# Editing a nanobody against a Paracoccus cupin type-1 domain-containing protein

The target was a cupin type-1 domain-containing protein from Paracoccus.

Target sequence: MSAPLLYSNVTPMRGEAAAQWFITTFAVNGWSGAWRGPIDEAPHYHLNSHKVLGIFEGEADLQFGGPGGQVLRVRAGDVVVIAAGLAHAMIAASDPFEAIGATPGGLRPDLHYGGGAPAPAPLRPRADPVLGPGRGFVA

Starting nanobody, numbered sequentially rather than by an antibody scheme: QVQLQESGGGLVQPGGSLRLSCAASGTIDRFDYAGWYRQAPGKERELVASINSNGIANYAESVEGRFTISRDNVKNTLYLQMNSLKPEDTAMYYCRDVATNSWGQGTQVTVSS

Computed backbone of the complex, before any changes:
């Protein structure tokens, strides 16, 4: 089970401007199919795809690896990259809290509940969603 | 070993200009996603400008139109051109390379009449 990759405070934009910045930034690095949606409060994971989240409003505590796992505080301007198979849950959030999600190749992530599982063959990204080729998630 | 070194700060009157430089060395052989942050006494460090992996910049509203971030990966240097400076721009300014999460030691900018 791996830890998430966090890029804290990487854009000064907020609100809709930040959302568009994340959409564009992720897409030029091959992470597309962007959506806005809630982060499930129950521990869940995806087997078919990795996921990136760009926080554009508010803040939240995200727990990784199931109950008792690492908790990270995320806030507007932050990006988190979640590997396939890594369980995550939003255990607290501000009102409002909003994020952009995207995946390599724009895959629609499958949904599994529980503490995580090894992902058998997720789509391999060509680039890190923030840093580009040869860095970060794909170093 | 110093990996990021800021320079170009100083004392300037309102309306003046300064150009900050951040020289990278060691494991930082280029800037892929980088930014300039500032911290005034008693305040949290804030991001004022960043430049992404594709060379596109974005700015905090408080500096938009006055500050310009740029990079020169031949010289391995990040820049911040600061024009029309105001007293509220007074702060310690830091560069950051996001790929390595490396920070410089900072350079002081003081804007006073």
């Amino acid at each position: 089970m791996s830890a998430p990759l966090l890029y804290s405070n990487v854009t000064p934009m907020r609100g809709e401007a930040a959302a568009q910045w994340f959409i564009t930034t992720f897409a030029v690095n091959g992470w597309s199919g962007a959506w806005r949606g809630p982060i499930d409060e129950a521990p869940h994971y995806h087997l078919n795809s990795h996921k990136v989240l760009g926080i554009f409003e508010g803040e939240a505590d995200l727990q990784f690896g199931g109950p008792g796992g690492q908790v990270l505080r995320v806030r507007a301007g932050d990006v988190v990259v979640i590997a396939a198979g890594l369980a995550h849950a939003m255990i607290a959030a501000s009102d409002p809290f909003e994020a952009i999600g995207a995946t390599p190749g724009g895959l629609r992530p499958d949904l599994h509940y529980g503490g995580g599982a090894p992902a058998p063959a997720p789509l391999r990204p060509r680039a890190d969603p923030v840093l580009g080729p040869g860095r970060g998630f794909v170093a | 070993q110093v990996q990021l070194q800021e320079s170009g700060g100083g004392l300037v009157q309102p309306g003046g200009s300064l150009r900050l430089s951040c020289a990278a060395s060691g494991t930082i052989d280029r800037f892929d996603y980088a930014g300039w942050y500032r911290q005034a006494p008693g305040k949290e460090r804030e991001l004022v400008a960043s430049i992404n992996s594709n060379g596109i910049a974005n700015y905090a509203e408080s500096v938009e139109g006055r500050f310009t971030i740029s990079r020169d990966n031949v010289k391995n240097t990040l820049y911040l051109q600061m024009n029309s400076l105001k007293p509220e721009d007074t702060a310690m300014y830091y560069c950051r390379d996001v790929a390595t999460n490396s920070w410089g030691q900072g350079t002081q900018v003081t804007v006073s009449s």

All structures and effects on binding described here were computed predictions, not measurements.

## Trial 1: S50->W

The edit put tryptophan in place of the nanobody's S50, a CDR2 residue hydrogen-bonded to the backbone of target V10. Predicted binding was greatly reduced. The variant could not be placed reliably on the target, probably because an indole needed far more room than was available so close to the target backbone. S50 was kept.

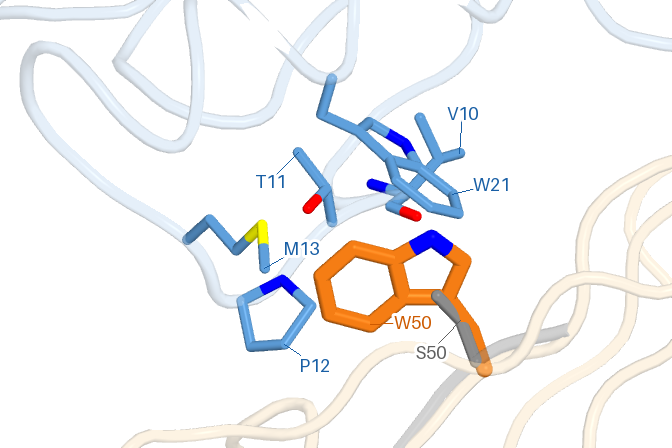
S50->W laid onto the earlier design's pose, with the old side chain in gray, the new one in orange, and target V10, T11, P12, M13 and W21 in blue. The close-ups each come from a single predicted structure, whose polar contacts are dashed; a bond that most other predictions lack is treated as absent in the text.

## Trial 2: R96->L

In CDR3, R96 donated a hydrogen bond to the backbone of target S8. Changing it to leucine had a strongly negative predicted effect. No dependable model of the complex emerged. A leucine side chain cannot donate that bond, which may have helped anchor the nanobody, and the starting design remained the best so far.

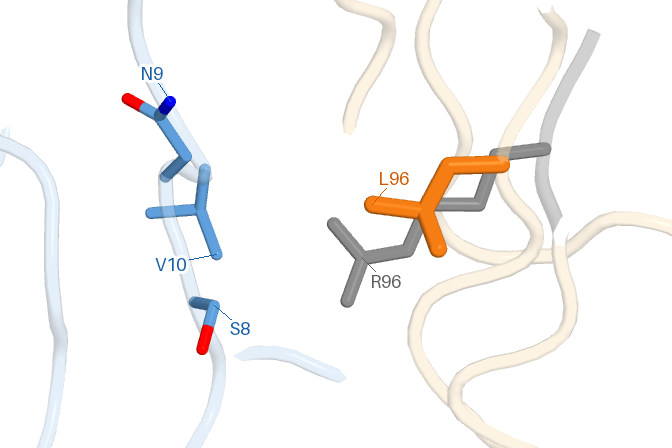
R96->L beside target S8, N9 and V10.

## Trial 3: Y33->F

This edit removed the hydroxyl from Y33 in CDR1. The tyrosine lay against target V10 and V130 and hydrogen-bonded to W21 and the V10 backbone. Predicted binding improved, and the variant became the best design so far.

The phenylalanine nestled among target V10, W21, V130 and L131, while the nanobody's N58 lost its bond to T11 and its contact with M13. A plain ring probably suited this nonpolar patch better. Burying a hydroxyl means stripping it of water, and its hydrogen bonds do not always repay the cost.

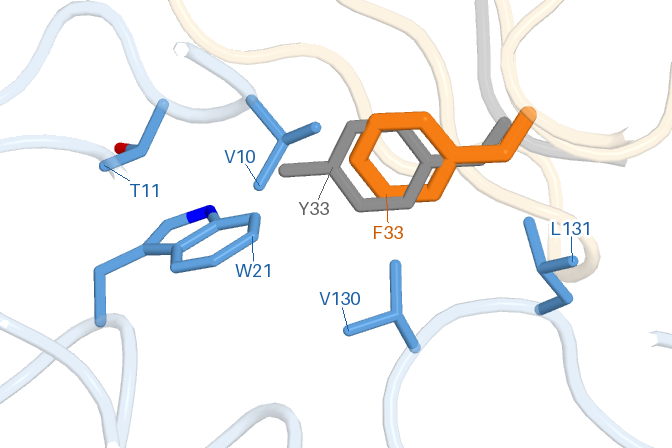
Y33->F among target V10, T11, W21, V130 and L131.

## Trial 4: R30->E

R30 in CDR1 sat near target R135, positive charge beside positive charge, and was changed to glutamate. Predicted binding was essentially unchanged. E30 found no lasting partner on the target, suggesting that this position was too loosely engaged for its charge to matter much. The edit was not carried forward.

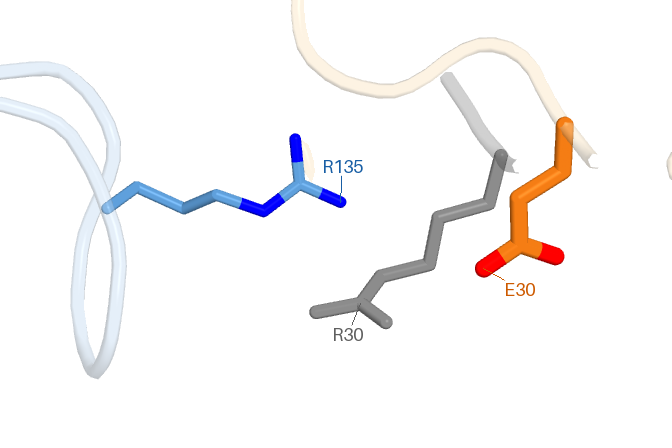
R30->E shown with target R135.

## Trial 5: R96->A

In the best design so far, the nanobody's R96 hydrogen-bonded to both the backbone and the side chain of target S8. Cutting it back to alanine sharply reduced predicted binding. As with leucine, the nanobody had no convincing placement, which pointed to the loss of arginine's polar tip more than to any awkwardness in leucine's shape. R96 stayed.

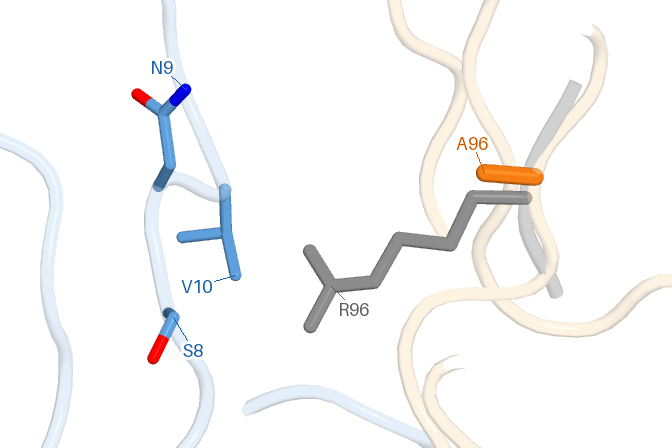
R96->A next to target S8, N9 and V10.

## Trial 6: D32->K

Lysine replaced D32, a CDR1 residue that formed a salt bridge with target R135. The predicted effect was strongly negative, and the edit was dropped. K32 lay against R135, the nanobody shifted on the target, and its R30 no longer sat near that arginine. Repulsion seemed a likely cause, although this trial could not separate it from the loss of the salt bridge.

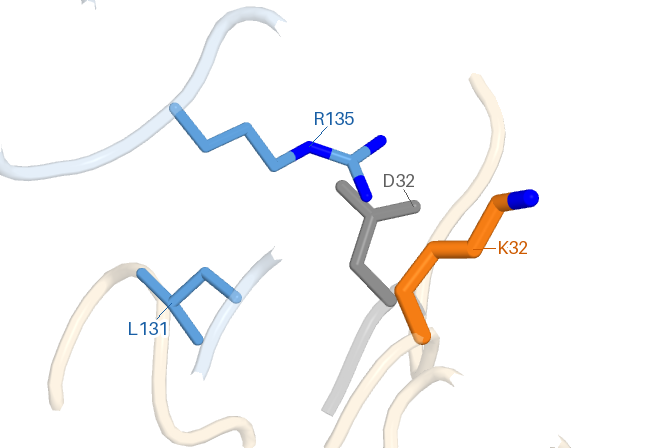
D32->K with target L131 and R135.

## Trial 7: F33->W

The nanobody's F33, surrounded by target V10, W21, V130 and L131, was enlarged to tryptophan. This reduced predicted binding by a wide margin, so F33 was retained.

W33 still touched V10, W21 and V130, exchanged L131 for T25, and hydrogen-bonded to the V10 backbone. The nanobody's N58 also regained target M13. These contacts did not explain so large a loss, though the bigger ring may have fitted with strain.

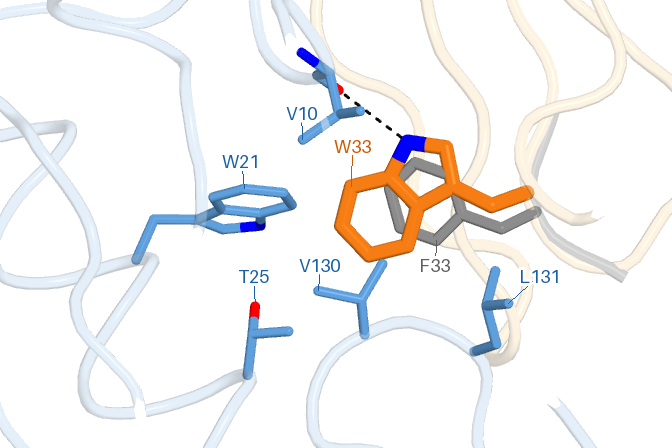
F33->W amid target V10, W21, T25, V130 and L131.

## Trial 8: F33->G

Here glycine removed the same ring from between target V10, W21, V130 and L131. Predicted binding was much reduced. G33 only grazed L131, and the nanobody's Y37 no longer rested on target N9. Its S53 picked up contacts with target V130 and L131, and its N58 with M13, but these apparently could not make up for leaving the hydrophobic patch unfilled. The edit was discarded.

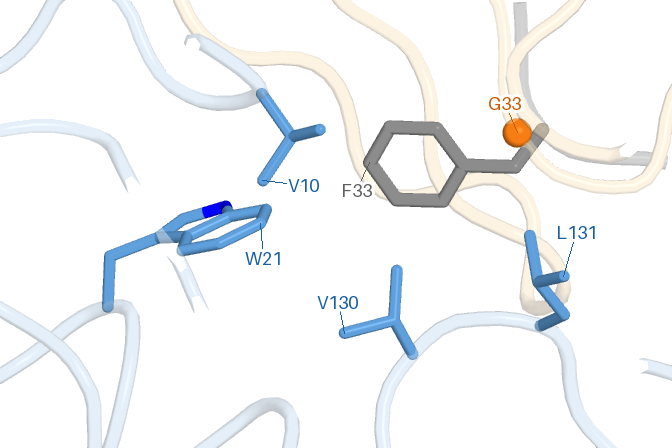
F33->G with target V10, W21, V130 and L131.

## Trial 9: F33->Y + R96->S + V98->F

This trial returned the nanobody's F33 to tyrosine at the hydrophobic patch, put serine in place of R96, which bonded to target S8, and put phenylalanine in place of V98, which touched target V10 and L131. Together they had a large negative predicted effect, and none was kept.

The complex could not be modelled with confidence. The earlier replacements of R96 made that edit the leading suspect, but the trial did not separate the contributions.

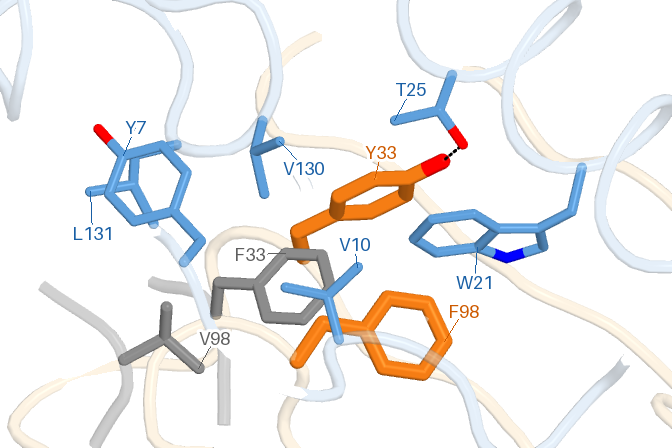
F33->Y + V98->F with target Y7, V10, W21, T25, V130 and L131.

## Trial 10: N58->V

N58 in CDR2, by now resting on target P12, was changed to valine. Predicted binding stayed about the same. V58 kept P12 and also reached M13, so a little extra nonpolar contact here seemed to bring no net gain. The best design so far kept its asparagine.

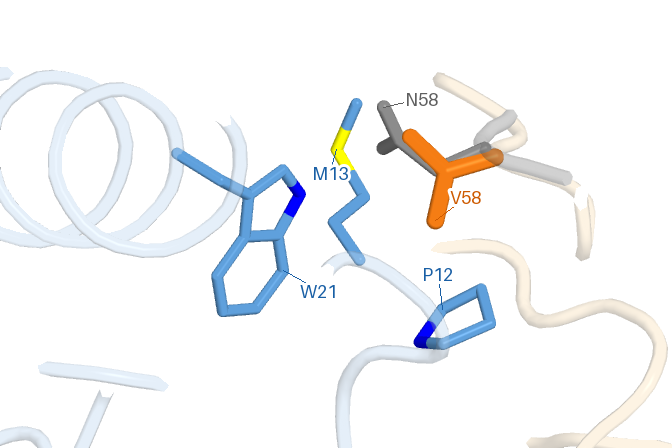
N58->V near target P12, M13 and W21.

## Trial 11: D32->V

The nanobody's D32, still paired with target R135, was this time replaced by valine. The predicted effect was positive, and V32 joined F33 in the best design so far.

Valine lay against R135, and the nanobody's R30 was no longer close to that charge. The salt bridge at position 32 was thus dispensable, perhaps because an exposed ion pair gains little over hydration, whereas arginine also offers a surface for nonpolar contact. In hindsight, lysine had probably suffered from its positive charge or its length.

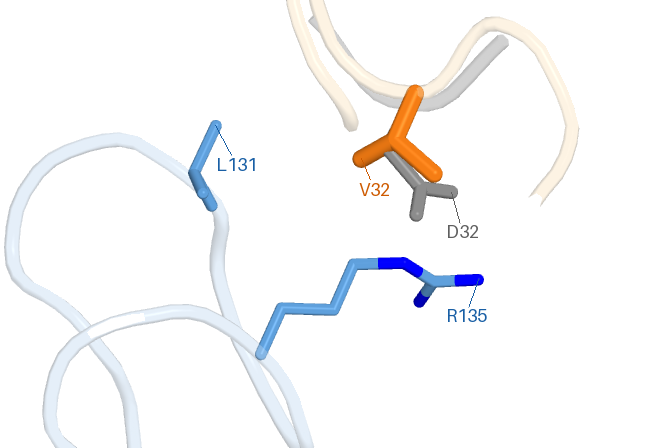
D32->V alongside target L131 and R135.

## Trial 12: R96->H

Histidine took the place of the nanobody's R96, the hydrogen-bonding partner of target S8. Predicted binding was severely reduced, and no reliable binding arrangement was found. Histidine can donate hydrogen bonds, but it is shorter and mostly neutral, so the site appeared to need arginine's reach, its charge or both. The arginine was retained.

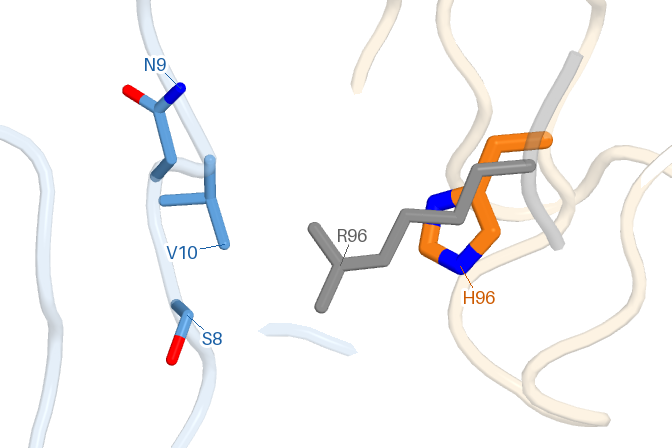
R96->H with target S8, N9 and V10.

## Trial 13: N54->A + A57->P + N58->S

These edits all fell in CDR2, where N54 brushed target V28, A57 had no persistent contact, and N58 rested on target P12. The combination improved predicted binding and was carried forward whole.

A54 settled against V28, and the backbone of P57 accepted a hydrogen bond from target W21. S58 bonded to target T11 while touching M13 and W21. Elsewhere in the nanobody, S50 regained its bond to the V10 backbone, V32 took over the L131 contact from F33, and R30 was again near R135. Smaller side chains and a stiffening proline may have seated CDR2 more closely, but no single edit could be credited.

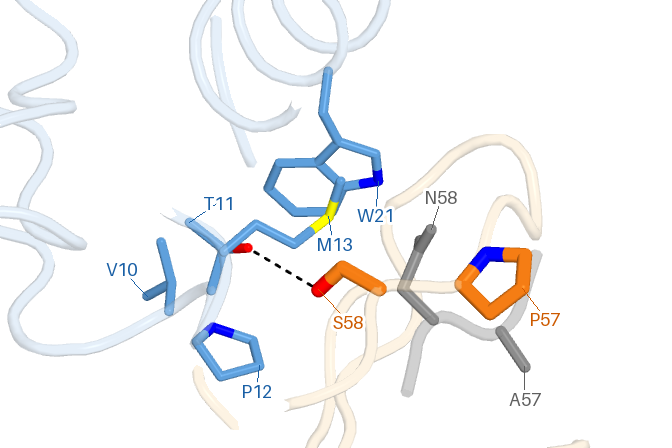
N58->S + A57->P beside target V10, T11, P12, M13 and W21.

## Trial 14: F33->H + N52->V + S53->A

Before these edits, the nanobody's F33 contacted target V10, W21 and V130. Its N52 leaned on W21 and hydrogen-bonded to T25, and its S53 bonded to N29. With histidine, valine and alanine in their places, predicted binding was heavily reduced, and the set was rejected.

H33 traded W21 for L131, V52 touched W21 and V130, and A53 met L131 and made a main-chain hydrogen bond with V130. The nanobody's I56 gained W21 and T25. However, the bonds to T25 and N29 were gone, Y37 and R96 lost their bonds to the target's N9 backbone, and L47 lost V10. A more polar ring and the missing hydrogen bonds could both have contributed.

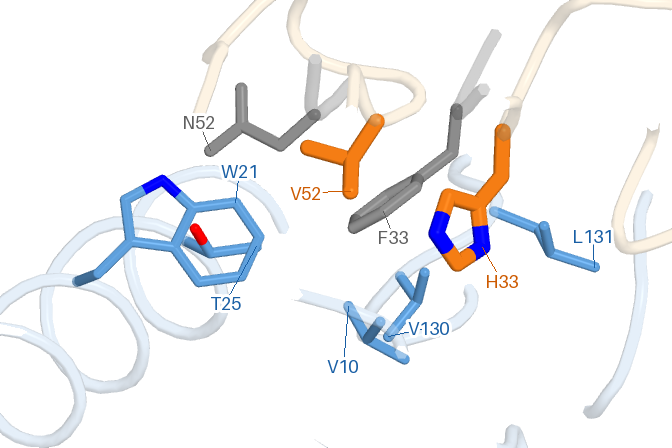
F33->H + N52->V with target V10, W21, T25, V130 and L131.

## Trial 15: A99->L

A99 in CDR3, which touched target L131, was extended to leucine. The predicted effect was negative, so alanine stayed. L99 kept L131 and also reached R135. The added contact did not itself explain the loss, though leucine may have crowded an arginine already engaged by CDR1.

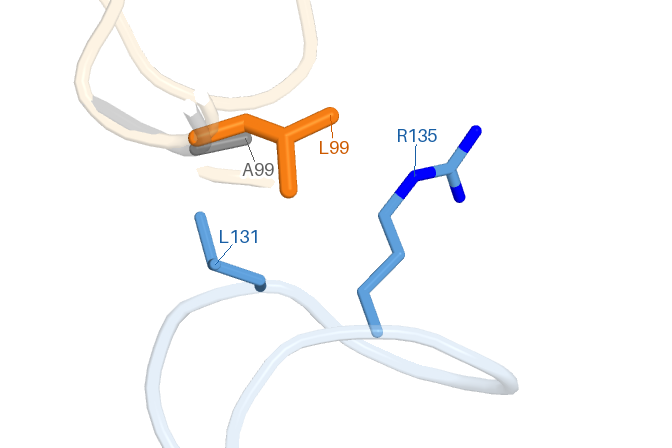
A99->L next to target L131 and R135.

## The final design: D32->V + Y33->F + N54->A + A57->P + N58->S

The best design overall came from trial 13. Its predicted binding was greatly improved over the start, and its interface was modelled with confidence.

Final sequence: QVQLQESGGGLVQPGGSLRLSCAASGTIDRFVFAGWYRQAPGKERELVASINSAGIPSYAESVEGRFTISRDNVKNTLYLQMNSLKPEDTAMYYCRDVATNSWGQGTQVTVSS

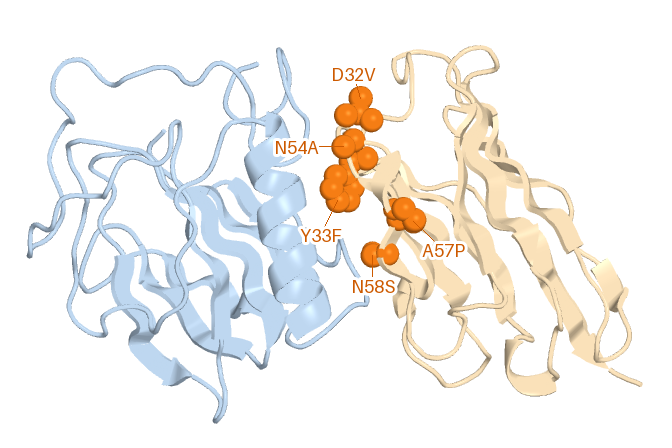
The whole final complex, with the target in pale blue, the nanobody in pale orange, and the side chains that differ from the start as orange spheres.

## What the predictions favored

Along the target's S8 to M13 loop, the predictions favored hydrogen bonds to the backbone, supplied by the nanobody's Y37, S50 and R96, with L47 and V98 making nonpolar contacts alongside. Every replacement tried for R96 greatly reduced predicted binding, as did a bulky tryptophan at position 50.

The hydrophobic patch around target V10, W21 and V130 was best served by phenylalanine at nanobody position 33. Tyrosine did less well, and tryptophan and glycine far less well. In neighboring CDR2, the compact A54, P57 and S58 were favored as a group. N52 and S53 provided polar contacts to the target helix, although neither was tested alone.

Near target L131 and R135, the preferred nanobody had valine at position 32 and alanine at 99, while the untested D29 kept a salt bridge to R135. Reversing the charge at position 30 made little difference. On this side of the interface, the predictions favored small nonpolar side chains and argued against lysine at 32 or the extra bulk of leucine at 99.